# Minibinder variants against a phage 6-carboxytetrahydropterin synthase

The target was 6-carboxytetrahydropterin synthase from Caudoviricetes, the tailed phages, possibly a single domain of the protein.

Target sequence: MKKIWVTFRKAGFHRYPAAGTQGLEDVAYLAHPHRHLFHFKVAIEVFHDDREIEFHQFLNFLEAAVALNGLDYKSCEMIADDIAKIVAEKYPALYRTLEVEVSEDGECGVHAIYGISNGEVFG

Starting 78-residue binder: SLEERISEYMASFGRALLIMSEEGLLNEEFRRKVADVLVKFKERMAKASGEEEKRRVFEEFQRELMGVVMRRFREAQQ

Predicted complex (target, then binder):
Amino acid sequence: MKKIWVTFRKAGFHRYPAAGTQGLEDVAYLAHPHRHLFHFKVAIEVFHDDREIEFHQFLNFLEAAVALNGLDYKSCEMIADDIAKIVAEKYPALYRTLEVEVSEDGECGVHAIYGISNGEVFG
Amino acid sequence: SLEERISEYMASFGRALLIMSEEGLLNEEFRRKVADVLVKFKERMAKASGEEEKRRVFEEFQRELMGVVMRRFREAQQ
Repeated sequence: MKKIWVTFRKAGFHRYPAAGTQGLEDVAYLAHPHRHLFHFKVAIEVFHDDREIEFHQFLNFLEAAVALNGLDYKSCEMIADDIAKIVAEKYPALYRTLEVEVSEDGECGVHAIYGISNGEVFG
Repeated sequence: SLEERISEYMASFGRALLIMSEEGLLNEEFRRKVADVLVKFKERMAKASGEEEKRRVFEEFQRELMGVVMRRFREAQQ
């Protein structure tokens, strides 16, 4: 299996929606918006003769799409799910493995693995 | 605030346009579609009363604008 990968960064406001709820009162301060620099790594399976996925074009698409999708008031997990849906819609033909990593400031985050096929997301 | 969210979103859209320009994706049809979405958004915001309706209008605007951008990227695959 071969994957191409791209990385990019985007500043945004982030909060933890569950912070301050029952059992999470000690982290209630995280319910307020605060600034982060999000780091993204997105890797997609490519096939030997699949030339539609060029990595410069993949990067440019993702940067534009993530900028318009927005990051506000979403967890890293939710942002990863959004990216998977965006990529599945862009590349609908063959079943592919997609990996998405979303990090707050490069210090912590989520690593998610999806299957995508015909506009649908599995995982 | 909603106004701050709109302002930050417009800045993000500006960055997306810069990326698309560098890729040669800005054509007259795309610019026309974007202009139509922006005019519709401005008109609906002017008529909206209350924070909830304004938030709904803004969310619909984001979806519409994203749709125009995604279609342009798909067209450029050819």

The site centered on the target helix running through N60, F61, A64 and L68, flanked by K10 and F13 on a strand and by I86, E89 and K90 on another helix. The binder faced it with helices 1 and 3. All structures and binding effects here were computed, and none was tested experimentally.

Mutations refer to the binder, and each variant was built on the running best.

## L65->S

L65, in helix 3, only grazed target L68. Serine there was predicted to diminish binding, and no reliable pose emerged. With so little direct contact, the leucine may have mattered for the binder's own packing.

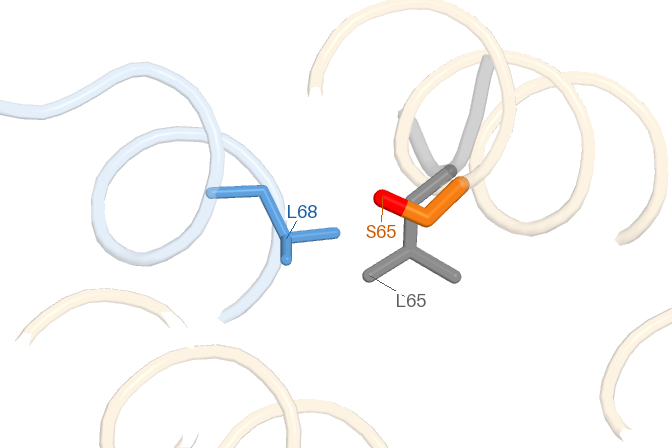
L65->S near target L68, with the old side chain gray, the new one orange and target residues blue. In every panel, a dashed line is a polar contact in that particular model; the description keeps to bonds found in a majority of the models.

## Y9->M + A16->Y

In helix 1, Y9 lay against target L68 and hydrogen-bonded to its backbone, while A16 touched target A64 and L68. The pair scored below the running best, leaving the binder's placement uncertain. Either the missing hydroxyl or crowding at position 16 could have been responsible.

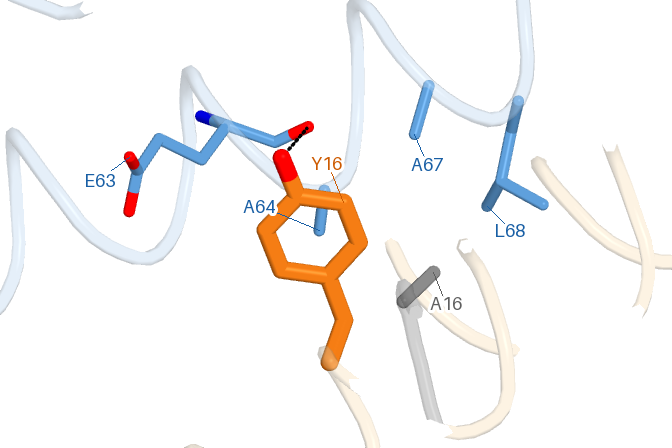
A16->Y beside target E63, A64, A67 and L68.

## E23->T + M66->F

E23, in helix 1, hydrogen-bonded to target N60, and M66, in helix 3, contacted target A65, L68, N69 and I86. Predicted binding was weaker, with no dependable model of the complex. Threonine may have been too short or phenylalanine too bulky, but their effects could not be separated.

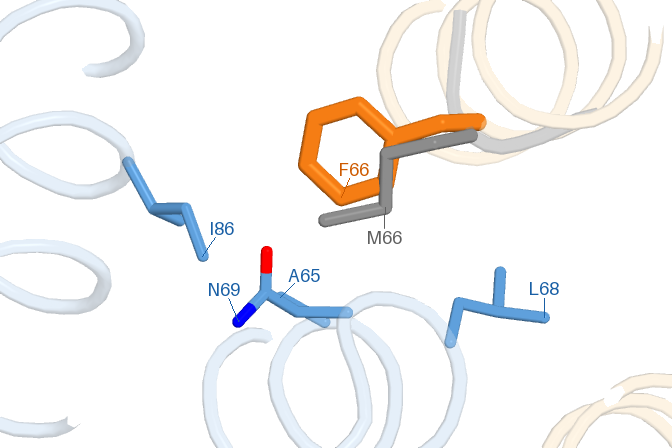
M66->F among target A65, L68, N69 and I86.

## E8->M + S12->M

On helix 1, E8 rested on target F13, while S12 hydrogen-bonded to target K10 and touched A67. The two methionines were predicted to destabilize the complex, and the pose was unresolved. Removing polar groups near the target's lysine was one possible cause.

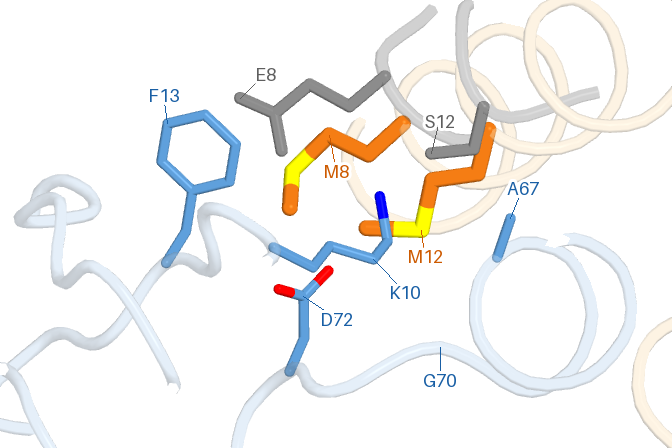
E8->M + S12->M near target K10, F13, A67, G70 and D72.

## S12->D + F73->W

S12 was again the partner of target K10 and A67. F73, in helix 3, lay on target F61 and A64 and made a backbone hydrogen bond to K90. This variant was predicted to boost binding and became the running best.

D12 formed a salt bridge with K10 and still touched A67, while W73 packed against F61, A64 and K90. Binder I19 lost contact with target E63 and A64. Charge pairing and the broader ring were both plausible contributors, though neither was tested alone.

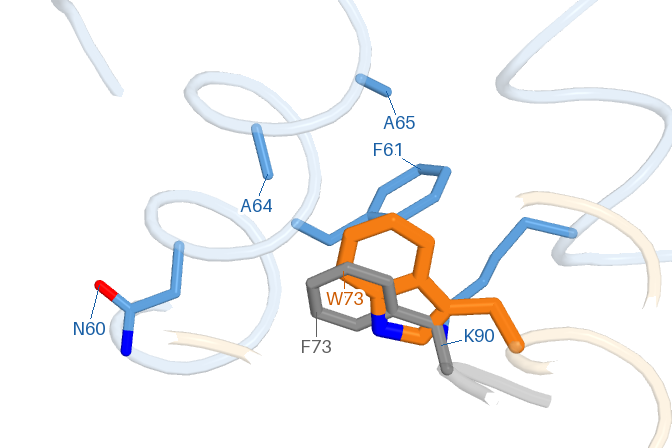
F73->W with target N60, F61, A64, A65 and K90.

## Q77->A

Q77, near the end of helix 3, hydrogen-bonded to the backbone of target K90. Alanine scored about level with the running best and was not kept. It scarcely reached K90, suggesting that this peripheral bond contributed little.

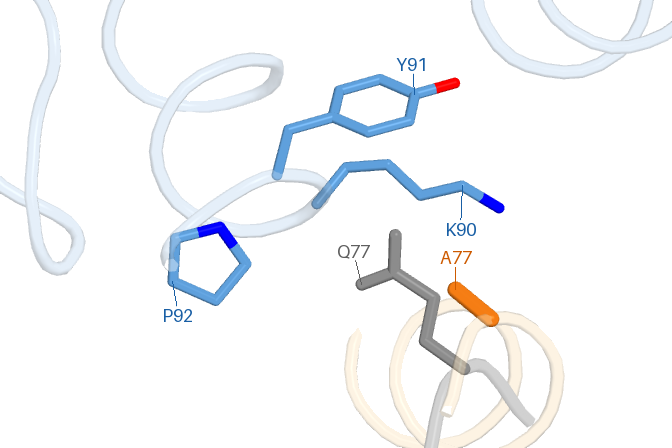
Q77->A near target K90, Y91 and P92.

## R5->F

R5, early in helix 1, formed a salt bridge with target D72 and leaned on Y73. Predicted binding was essentially unchanged, so arginine stayed. F5 contacted target F13 and Y73, and this aromatic packing may have offset the lost charge pair.

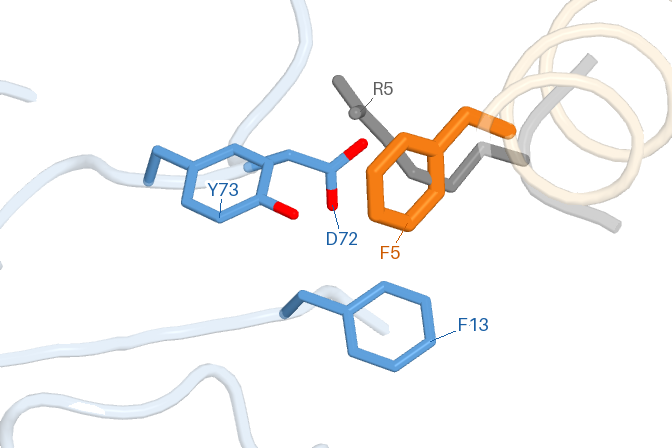
R5->F beside target F13, D72 and Y73.

## M66->N

In the running best, M66 sat against target A65, L68 and I86. Asparagine was predicted to destabilize the complex severely, and no credible pose was found. A short polar amide probably suited this hydrophobic patch poorly.

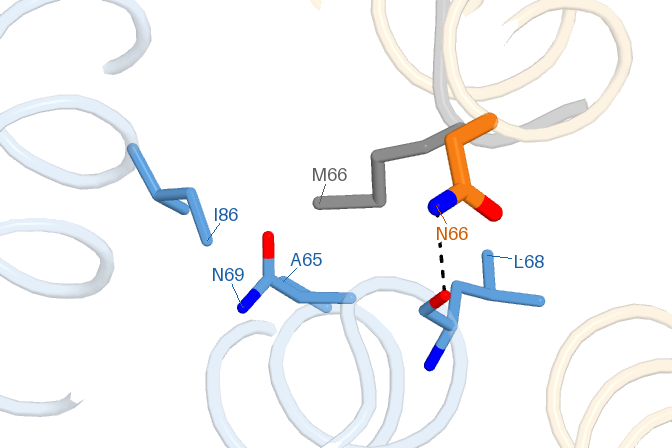
M66->N with target A65, L68, N69 and I86.

## M70->Y

M70, one turn further along helix 3, nestled against target F61 and I86. Tyrosine scored far below the running best, without a trustworthy placement. Its rigid ring and hydroxyl may not have fitted the space that methionine occupied.

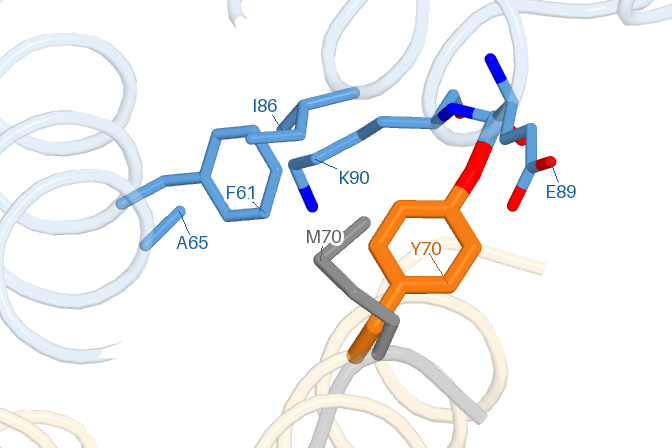
M70->Y among target F61, A65, I86, E89 and K90.

## Y9->V + M70->Y

These mutations replaced Y9, the hydrogen-bond partner of target L68, and M70, which contacted target F61 and I86. Predicted binding was much weaker and the pose uncertain. Since M70->Y alone had a similar effect, the variant revealed little about valine.

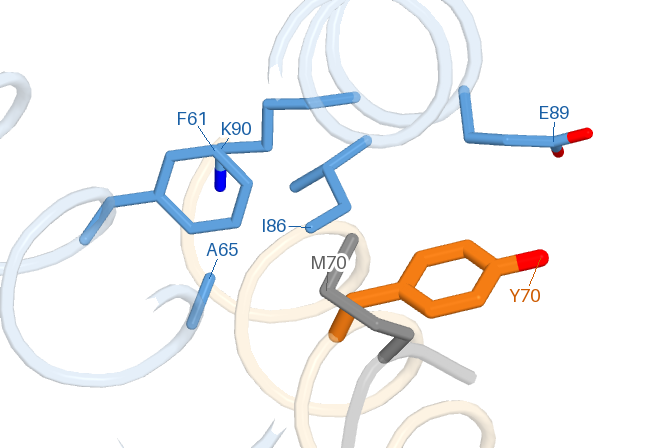
The M70->Y mutation of this pair, near target F61, A65, I86, E89 and K90.

## R5->V

R5 still paired with target D72 and touched Y73. Valine was predicted to leave binding about the same and was not adopted. V5 met target F13 and D72, and binder M70 picked up contact with target K90. As with phenylalanine, the salt bridge appeared dispensable.

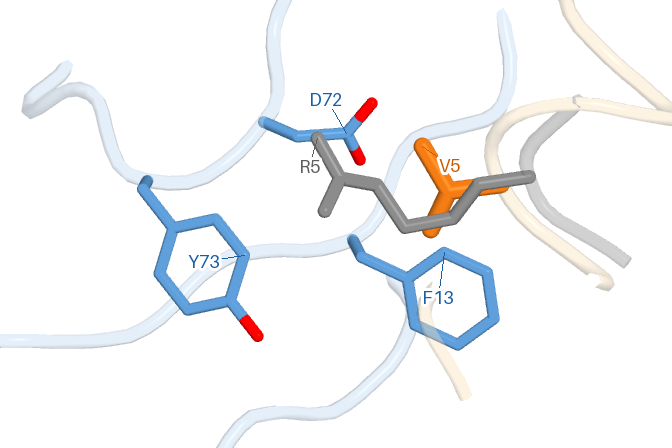
R5->V next to target F13, D72 and Y73.

## M70->F + Q77->W

M70 lay on target F61 and I86, and Q77 bonded to the target's K90 backbone. Together the aromatic replacements were predicted to diminish binding sharply, and the complex could not be modeled reliably. Crowding at position 70 would match the tyrosine result, although W77 could also have contributed.

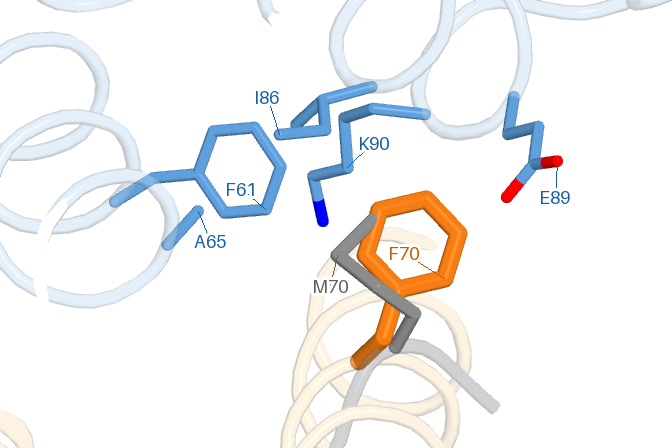
M70->F beside target F61, A65, I86, E89 and K90.

## M70->K

Lysine replaced the methionine adjoining target F61 and I86. The variant scored well below the running best and yielded no convincing pose. Lysine is flexible like methionine, so placing a charge against hydrophobic residues was the likelier problem, even with target E89 nearby.

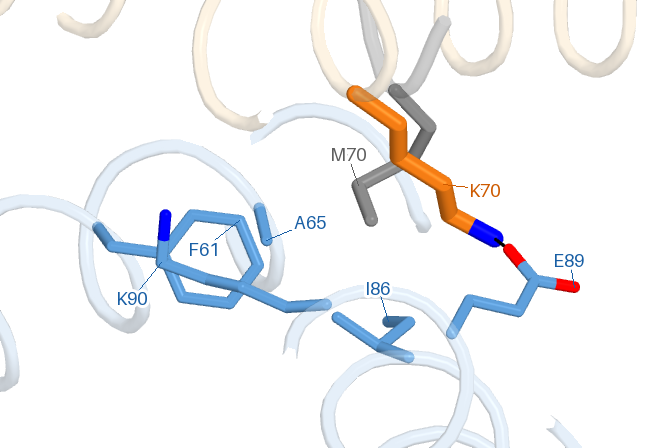
M70->K with target F61, A65, I86, E89 and K90.

## M66->L

M66 contacted target A65, L68 and I86. Leucine was predicted to stabilize the complex and was carried forward. L66 kept A65 and L68 and touched N69 instead of I86, while binder R5 added packing against target D72. Leucine probably preserved the hydrophobic surface with less flexibility to lose on binding.

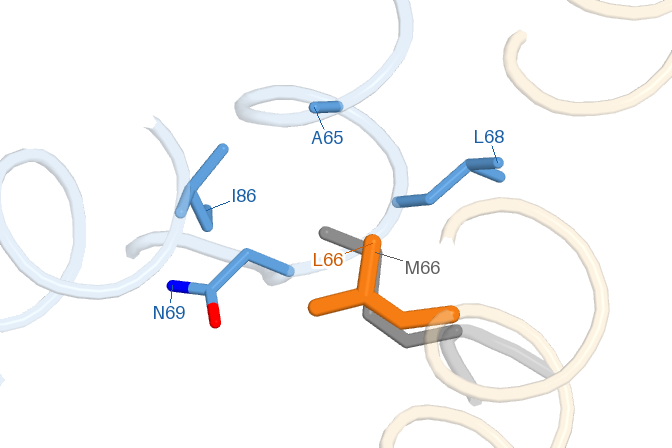
M66->L among target A65, L68, N69 and I86.

## F13->L

Binder F13, in helix 1, pressed on target L68. With leucine, predicted binding was stronger, making this the new running best. L13 retained that contact, and binder L66 shifted from target L68 to I86. The smaller side chain may have let the helices settle better, though the contacts alone did not explain the gain.

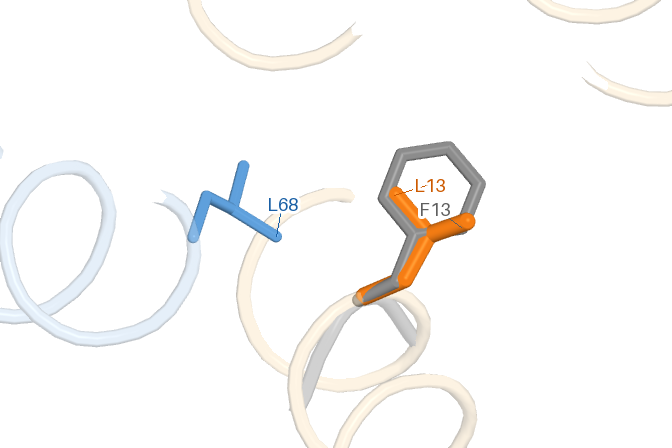
Binder F13->L against target L68.

## M70->I

By this stage M70 touched target F61, I86, E89 and K90. Isoleucine scored above the running best and was retained.

I70 had the same partners, but its neighbors shifted. Binder R74 gained a hydrogen bond to the backbone of target E89 and contact with P92, and binder W73 traded target A64 for N60. A compact, uncharged aliphatic side chain seemed to fit where the aromatics and lysine had not.

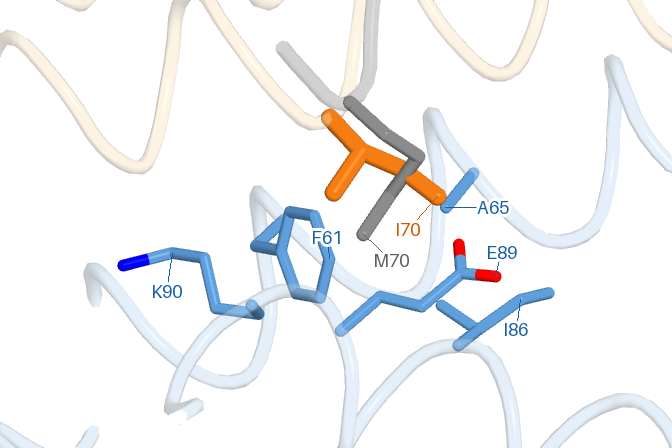
M70->I near target F61, A65, I86, E89 and K90.

## Y9->I

Y9 both covered target L68 and hydrogen-bonded to its backbone. Isoleucine was predicted to diminish binding and was dropped. I9 only brushed L68, and binder E8 lost its salt bridge with target R35. New hydrogen bonds from binder Q62 to the backbones of target L68 and N69 apparently did not make up for tyrosine's reach and hydroxyl.

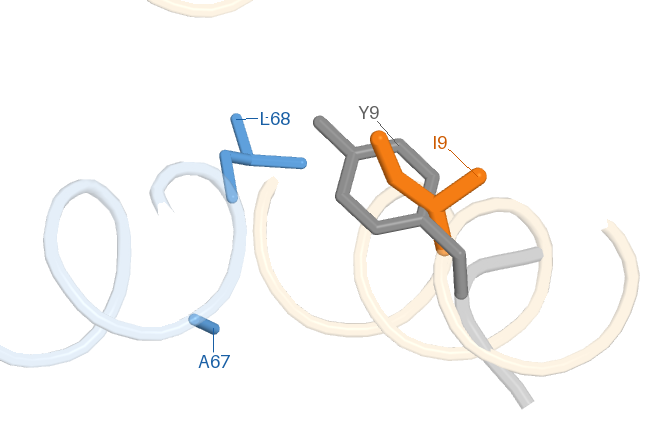
Y9->I beside target A67 and L68.

## A16->I

A16 faced target A64 and L68. Predicted binding was weaker with isoleucine, so alanine remained. I16 touched the same residues, but binder I19 lost target N60. The extra bulk may have wedged the helices apart, consistent with the earlier variant containing Y16.

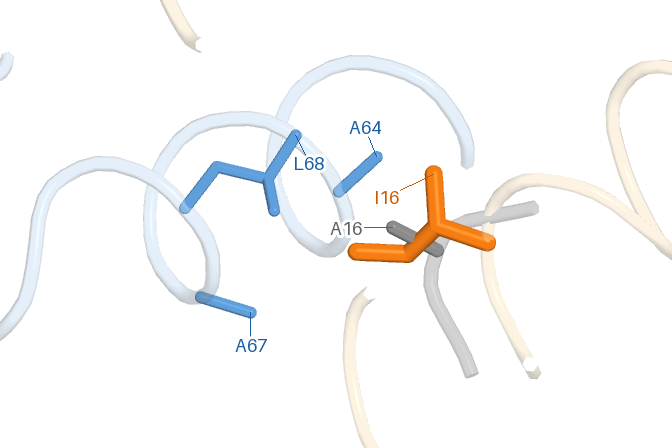
A16->I against target A64, A67 and L68.

## L66->N

L66 contacted target A65, N69 and I86. Asparagine scored far below the running best, again without a reliable pose. Because the two side chains are similar in size, polarity was the probable cause.

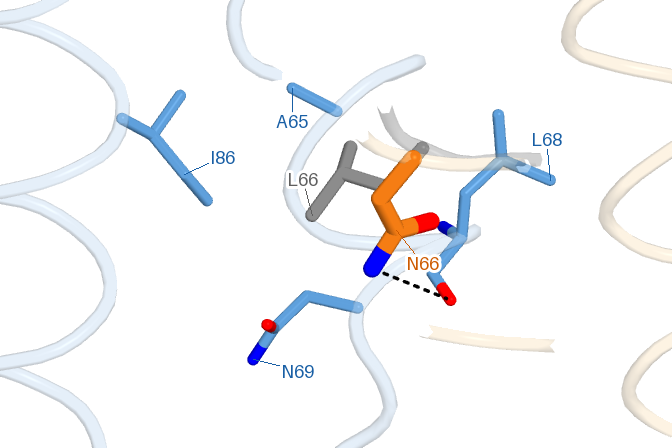
L66->N with target A65, L68, N69 and I86.

## The final design

The best design combined S12->D + F13->L + M66->L + M70->I + F73->W. Its predicted binding was much stronger than that of the start, and its interface was modeled with confidence.

Final sequence: SLEERISEYMADLGRALLIMSEEGLLNEEFRRKVADVLVKFKERMAKASGEEEKRRVFEEFQRELLGVVIRRWREAQQ

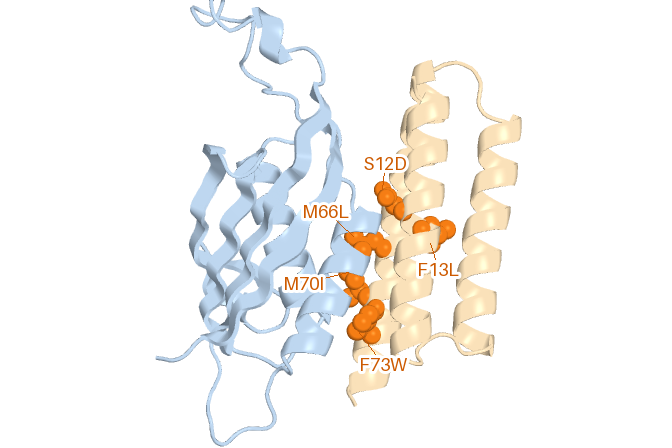
The final complex, with the target pale blue, the binder pale orange and side chains that differ from the start as orange spheres.

## What the predictions favored

The target's hydrophobic surface around F61, A64, A65, L68 and I86 favored moderately sized aliphatic side chains: leucine at binder positions 13 and 66 and isoleucine at 70. Alanine was preferred at 16, where the helices met closely, and tyrosine at 9, where it reached the target's L68 backbone. Leucine at 65 was also favored over serine despite its minimal contact.

Aspartate at 12, opposite target K10, and tryptophan at 73, over target F61 and K90, were favored as a pair. The final model also had binder E8 paired with target R35, E23 bonded to N60 and R74 bonded to E89, though none of these positions was mutated alone. Binder positions 5 and 77 tolerated the single mutations tried.

The predictions argued against asparagine at 66, lysine or tyrosine at 70, added bulk at 16 and a shorter aliphatic residue at 9. Phenylalanine at 66 or 70 was also suspect, but appeared only alongside another mutation.